# A nanobody against a Paenibacillus DUF6756 family protein

The target is a DUF6756 family protein from an unclassified Paenibacillus, possibly a single domain of it: MDSLSVRAEICASFVDKDYSKLRDIIQDEFIWFIAEDRYDKLWLYEGKTATILQVIPELCRLNEYYLISKKLHWLLCEDHHDMLHLSGQPIIDRWMRYESSNP

The starting nanobody, numbered sequentially along the chain: QVQLVESGGGLVQAGGSLRLSCAASGAPVSRLLNTWFRQAPGKEREFVAAVGGKNGGTTYLPSVKGRFTISRDNAKNTVYLQMSSLKPEDTAVYYCGGLDRRRFNSDDPLMYWGQGTQVTVSS

Structure prediction before any mutation:
């Protein structure tokens, strides 16, 4: 890592809350899940992607949460404005392929 | 533009201690999810520690919990990683990261990285 240049990223609406789409897009079996609660406290969980994606819709209002590849190739954040932030070319490429295959 | 600059790496004997610093500019550290990652020779990068929130909640890789402490000094706009009881397995380049927690429809990157600082633990 050498430069502070802008990294690849996109921002997309997630008002539909379609977590099955995330299950298709995220190929990693294990990821980091970081959640910020309403008191700005951070919680970290390392676990199976499928388990994490099942748990997220059941959690009470978090400020935001992050899914991070264990090798730092990509990350994903859902903010409190129903927007999904994707950073890192691998997950952006998979998101774009999914969108073009499922118009 | 956010910039992160690591310092404090070096050569240390097993059992020793070292404190890494990550000086931030362009944003207050309180706005970022501040992280440390490391990459050992021939290995993939792995998460080490994070600190965030107004009150400084922390989390750690299980293998370093109890030996490493991440902290923030908001007045100096600096994040620290205090490493104790160092083992040869801790030898790696350590990278400071900052994830921008308050982005809304911005052209700025979500994640910022420093250049890395080498830590070498000899037996």

All complex structures here are predictions, and the effects on binding are computed from them rather than measured.

## CDR2 and the CDR3 contact with target L75

The first design combines G52L in CDR2 with F104P and L110D in CDR3, and ranks far worse than the starting nanobody, our baseline. Binder G52 and F104 only graze the target, whereas L110 packs against target L75 and hydrogen-bonds through its backbone to target E9. An aspartate would bring charge to that hydrophobic contact, but the variant has no reliable pose, and the three effects cannot be separated.

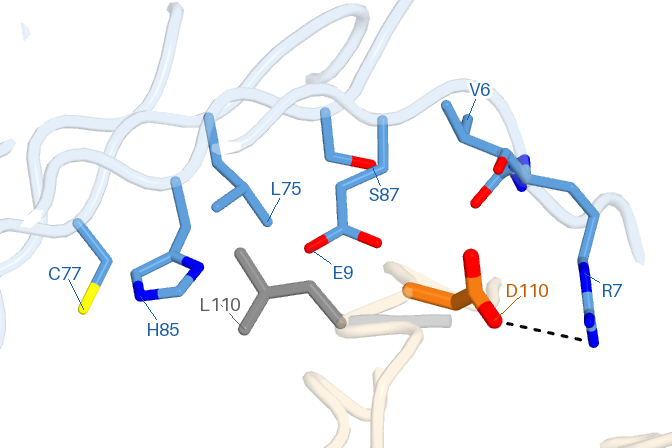
L110D near target V6, R7, E9, L75 and C77, with the old side chain gray, the new one orange and target residues blue. Here and below, any dashes link polar atoms that lie close in one sampled model; only those that persist from model to model count as bonds in the text.

With G52Y alone, predicted binding is weaker. The glycine lies just within reach of target D40 and L42, and with tyrosine the model cannot place the nanobody confidently. Perhaps the ring does not fit, or CDR2 needs a backbone shape that glycine allows.

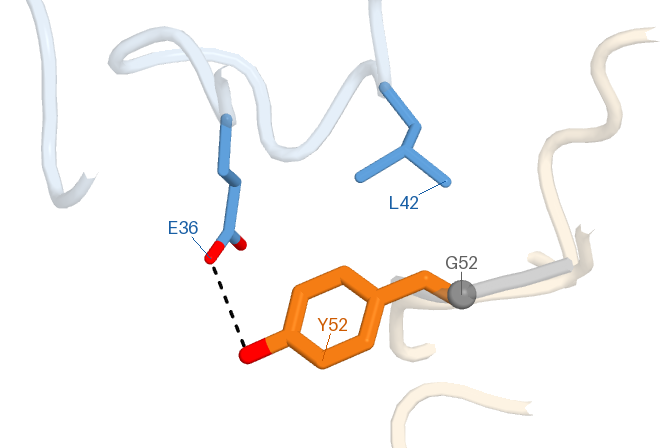
G52Y with target E36 and L42.

G52L, G57K and L110K together come out behind in the prediction. Both glycines sit lightly against target L42, and the lysine at 110 replaces the leucine that covers target L75. The new pose is too uncertain to show which substitution matters.

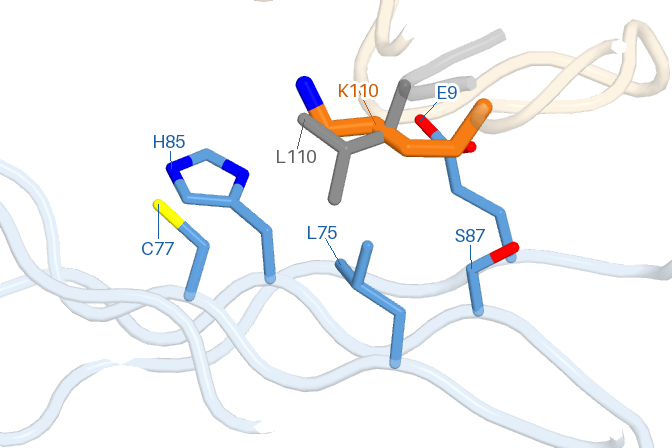
L110K with target E9, L75, C77, H85 and S87.

The combination of G57D, L99M and L110I is predicted to be neutral, so the baseline stays. Binder D57 now packs on target K41 and hydrogen-bonds to the backbone of target L42. In CDR3, M99 keeps the leucine's contacts with target Y66 and L75 and adds I68, while I110 trades target L75 for E9, C77 and H85. Both CDR3 positions remain hydrophobic, which may be why the set is tolerated, but the added contacts bring no net gain.

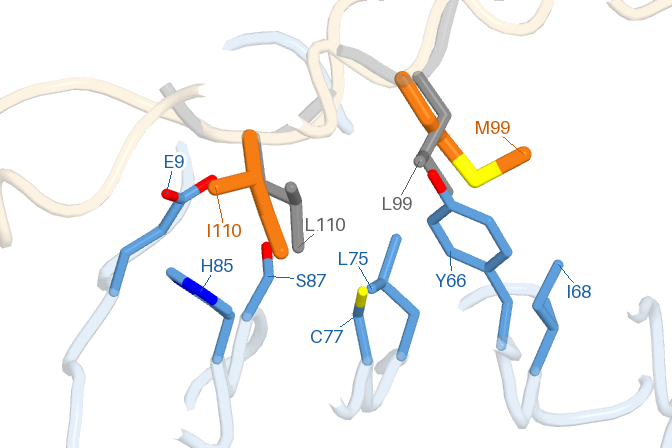
L110I and L99M with target E9, Y66, I68, L75, C77 and H85.

G52I by itself gives a poorer predicted binder, again without a dependable pose. A branched aliphatic residue thus fails where an aromatic one did, suggesting that the trouble is adding bulk at this position.

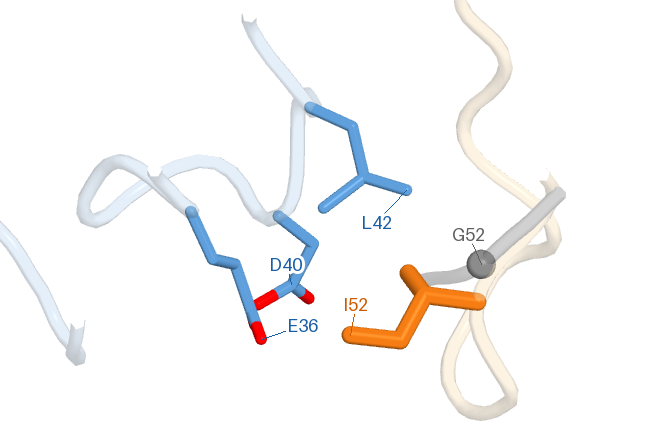
G52I with target E36, D40 and L42.

## CDR3 along the target strands, and the neighboring CDR2

Next, G57A, D100Q and M111A together rank better and become the baseline. Binder M111 packed on target L75; in the shifted pose, A111 rests on target V6 and forms a backbone-to-backbone hydrogen bond with it. Binder D100 had no stable contact, whereas Q100 hydrogen-bonds through its backbone to target Y66. A57 only brushes target L42 and L44.

Elsewhere, binder L99 gains target I68, and R102 and R103 gain hydrogen bonds to target E64 and H85, while the framework gives up packing on target M1. A smaller residue at 111 may let CDR3 lie against the V6 strand, though none of the three substitutions is tested alone.

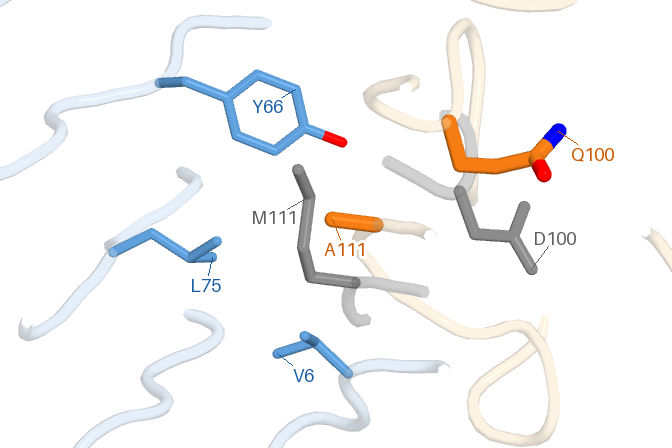
M111A and D100Q with target V6, Y66 and L75.

Predicted binding is much weaker with G52I, R101K and P109L. In the baseline, binder R101 forms a salt bridge with target E36, and P109 packs on target S5 and R7. No trustworthy pose shows what becomes of these contacts. G52I was already unfavorable alone, so the result says little about the other two.

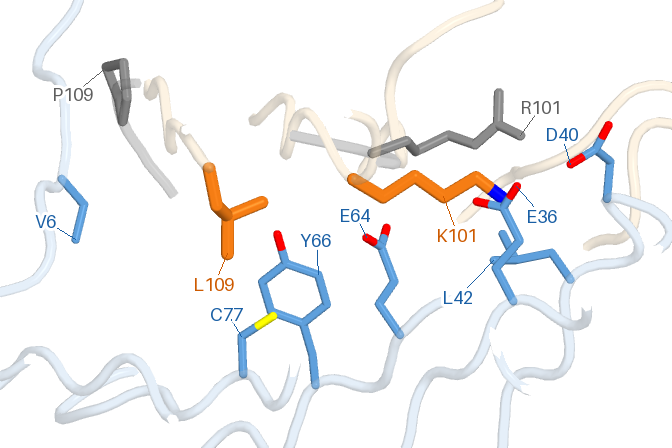
P109L and R101K, laid onto the earlier pose, with target V6, E36, E64, Y66 and C77.

G53V, N55T and L99V fall far behind in the prediction. Binder V53 loses the glycine's faint contacts, although T55 packs on target D40. The shorter V99 keeps target Y66 but exchanges I68 for L75. As the pose moves, the Q100 hydrogen bond and the salt bridge from binder R102 to target D40 disappear. Valine may lack the reach needed at 99, but the CDR2 changes could equally be responsible.

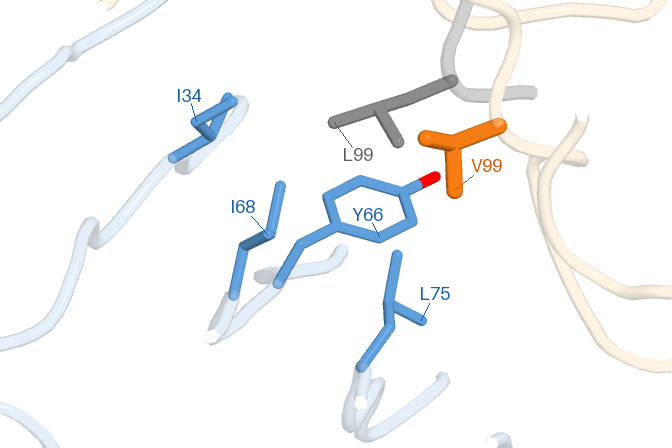
L99V with target I34, Y66, I68 and L75.

A design with G52L, F104Y and D108Y ranks worse. Binder L52 merely skims target L42, W43 and L44, Y104 finds no lasting partner, and Y108 packs on target C11 where the aspartate lay near R7. In the altered pose, binder R103 gains salt bridges to target E36 and D40 but loses H85, and R102 loses D40. The larger side chains seem to rearrange the interface without improving it.

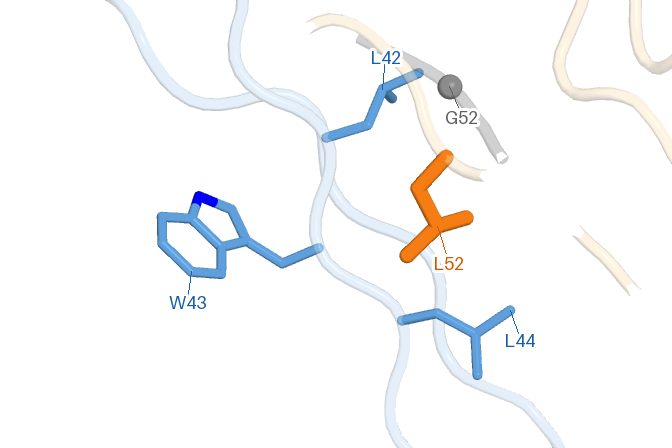
G52L with target L42, W43 and L44.

G53K, F104L and D108G are together predicted to be deleterious. A lysine might seem suited to the acidic target residues E36 and D40, but K53 hardly reaches E36 and forms no salt bridge. Binder L104 makes no consistent contact, and G108 only grazes target E9. The pose shifts, costing binder L99 its contact with target I68 and R102 its salt bridge.

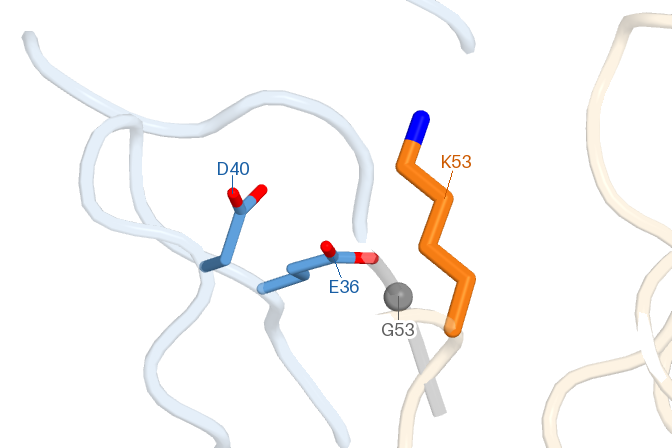
G53K with target E36 and D40, the old binder laid onto the new pose.

Tested alone, G52L is a poorer predicted binder. The leucine packs on target E36, a charged and unpromising partner for it, and binder Q115 loses target M1. These small changes do not clearly explain the result, but it fits the preference for glycine seen with tyrosine and isoleucine.

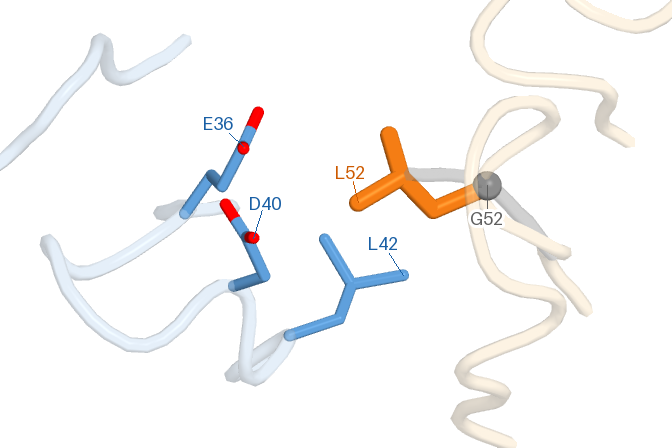
G52L with target E36, D40 and L42, the old binder laid onto the new pose.

With K54R, L99S and L110I, predicted binding weakens. Binder R54 loses the lysine's slight contact with target D40. S99 scarcely reaches target Y66 and L75, where leucine packed on Y66 and I68. I110 packs on target L75, C77, H85 and S87, but its backbone now bonds to E9 instead of V6. Both the small polar residue on a hydrophobic patch and the displaced CDR3 are plausible costs.

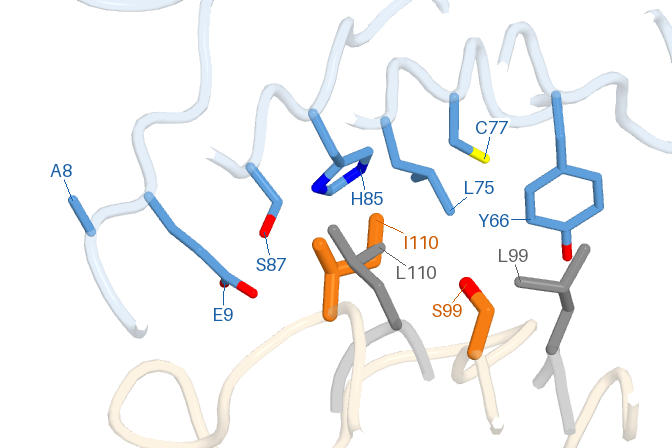
L110I and L99S with target A8, E9, Y66, L75, C77 and H85.

The set A57G, R101K and A111M, which restores two starting residues, ranks worse. Binder G57 remains peripheral, and K101 packs on target E64 instead of pairing with E36. M111 contacts target L4 and L75 but loses the backbone bond to V6, and the Q100 hydrogen bond also goes as the pose shifts. This is consistent with a preference for alanine at 111, although R101K confounds the comparison.

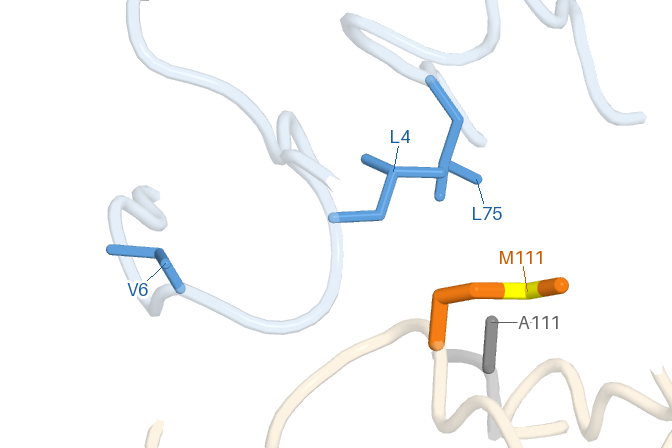
A111M with target L4, V6 and L75.

G52D, Q100L and F104L come out behind in the prediction. Binder D52 sits close to target E36, where the like charges should repel. L100 loses the backbone hydrogen bond to target Y66, and L104 stays unengaged. Repulsion may contribute, but uncharged replacements at 52 also fare poorly, so losing the glycine may be enough.

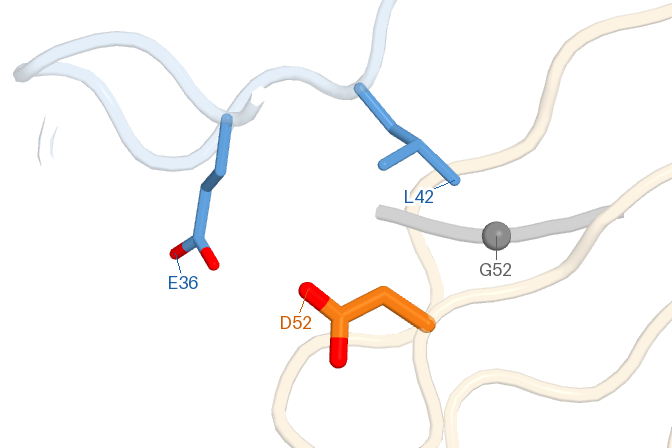
G52D with target E36 and L42.

F104L on its own leaves predicted binding essentially unchanged and is not kept. Neither phenylalanine nor leucine holds a contact with the target. The losses in the two combinations containing F104L therefore probably come from their other substitutions.

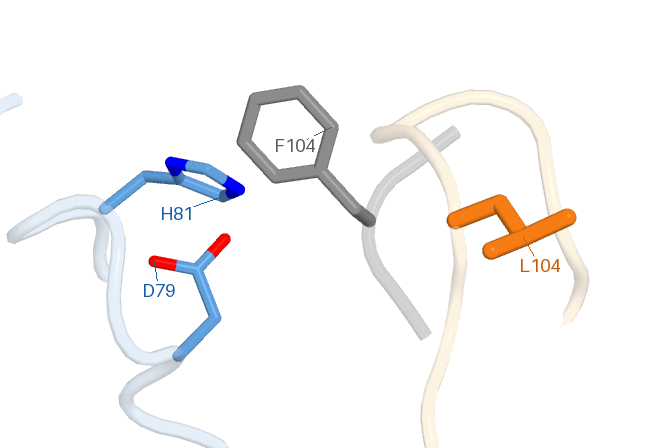
F104L with target D79 and H81.

## Target L42 to L44 and the strand from S5 to R7

T59L in CDR2 ranks level with the baseline, which is retained. Threonine packs on target L44, and leucine extends this to L42 and W43, as suits a hydrophobic surface. However, the pose shifts, and binder L33 loses target I34 while L99 loses target I68. Local gains appear to be offset elsewhere.

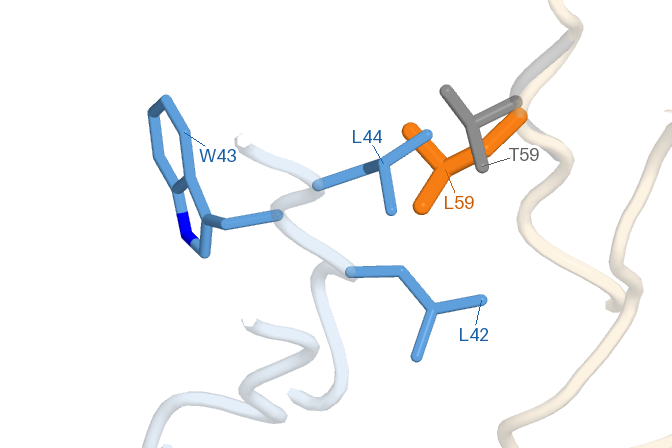
T59L with target L42, W43 and L44, the old binder laid onto the new pose.

T58L, P109V and L110I together make a much poorer predicted binder. Binder L58, like the threonine, has only a glancing contact. V109 leaves the proline's site on target S5 and R7, packs on C77 and H85, and pairs its backbone with A8. I110 loses the leucine's packing and its backbone bond to target V6, and binder R102 loses its bonds to target D40 and E64. CDR3 appears to have slipped out of register along the target.

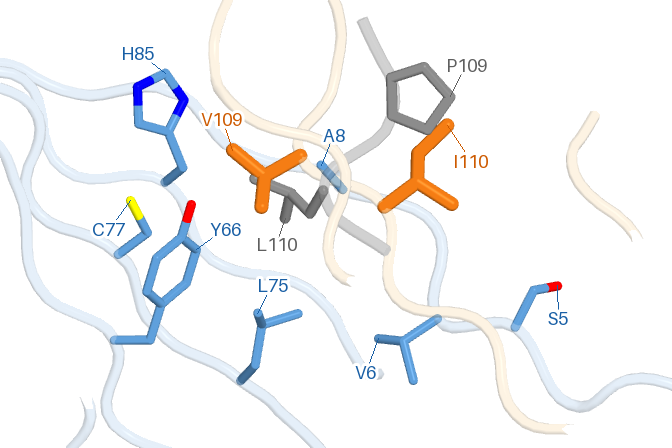
L110I and P109V with target S5, V6, A8, Y66, L75, C77 and H85.

P109V alone comes out far ahead in the prediction and becomes the baseline. Valine stays on target R7, and L110 keeps its backbone bond to target V6. In the framework, binder E44 gains packing on target K70, R45 a hydrogen bond to the backbone of target K71, and E46 packing on target W32. The hydrogen bonds from binder R103 to target H85 and from D107 to target R7 are lost.

Valine favors an extended backbone and lacks proline's ring constraint, so it may help CDR3 lie along the target strand, though its own contacts do not explain so large a gain. The previous design's loss evidently depends on T58L, L110I or their interplay with the valine.

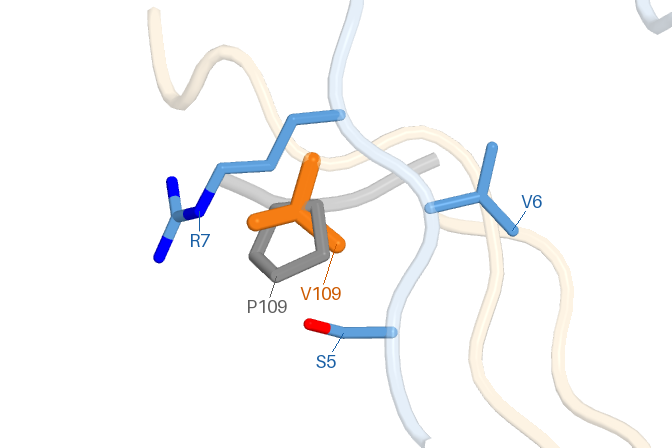
P109V with target S5, V6 and R7.

## What the target asks of a binder

The best design carries G57A, D100Q, P109V and M111A. It ranks far better than the start and has a confidently predicted interface.

Its sequence is: QVQLVESGGGLVQAGGSLRLSCAASGAPVSRLLNTWFRQAPGKEREFVAAVGGKNGATTYLPSVKGRFTISRDNAKNTVYLQMSSLKPEDTAVYYCGGLQRRRFNSDDVLAYWGQGTQVTVSS

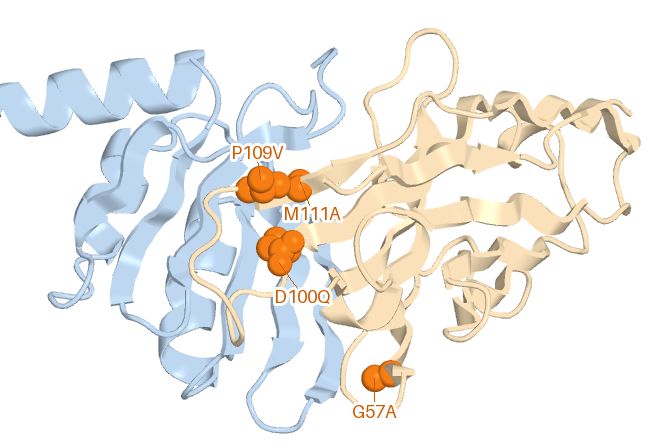
The final complex, with the target pale blue, the binder pale orange and side chains that differ from the start as orange spheres.

The predictions favor a CDR3 that pairs its backbone with the target's N-terminal segment: binder D108 with target A8, L110 and A111 with V6, and framework W113 with L4. The preferred side chains are an acid at 108 opposite target R7, valine at 109, leucine at 110 against target L75 and H85, and a small residue at 111. Of these, only the valine's benefit is shown in isolation.

On the target's hydrophobic strands, the models favor a long nonpolar residue at binder 99, against I34, Y66 and I68. Beside it, binder Q100 bonds through its backbone to target Y66, and R101 pairs with target E36. Binder L33 and T59 cover target L42, while the framework, especially F47, covers target W32, L44 and L72. Those framework contacts persist but were never tested by substitution.

The clearest thing to avoid is replacing binder G52, since every replacement tried ranks worse. Designs with a charge at 110, a short side chain at 99, lysine at 101 or a larger residue at 53 also fall behind, though always alongside other changes. Leucine at 59 or 104 is predicted to be neutral, and extra local packing offers little when it displaces contacts elsewhere.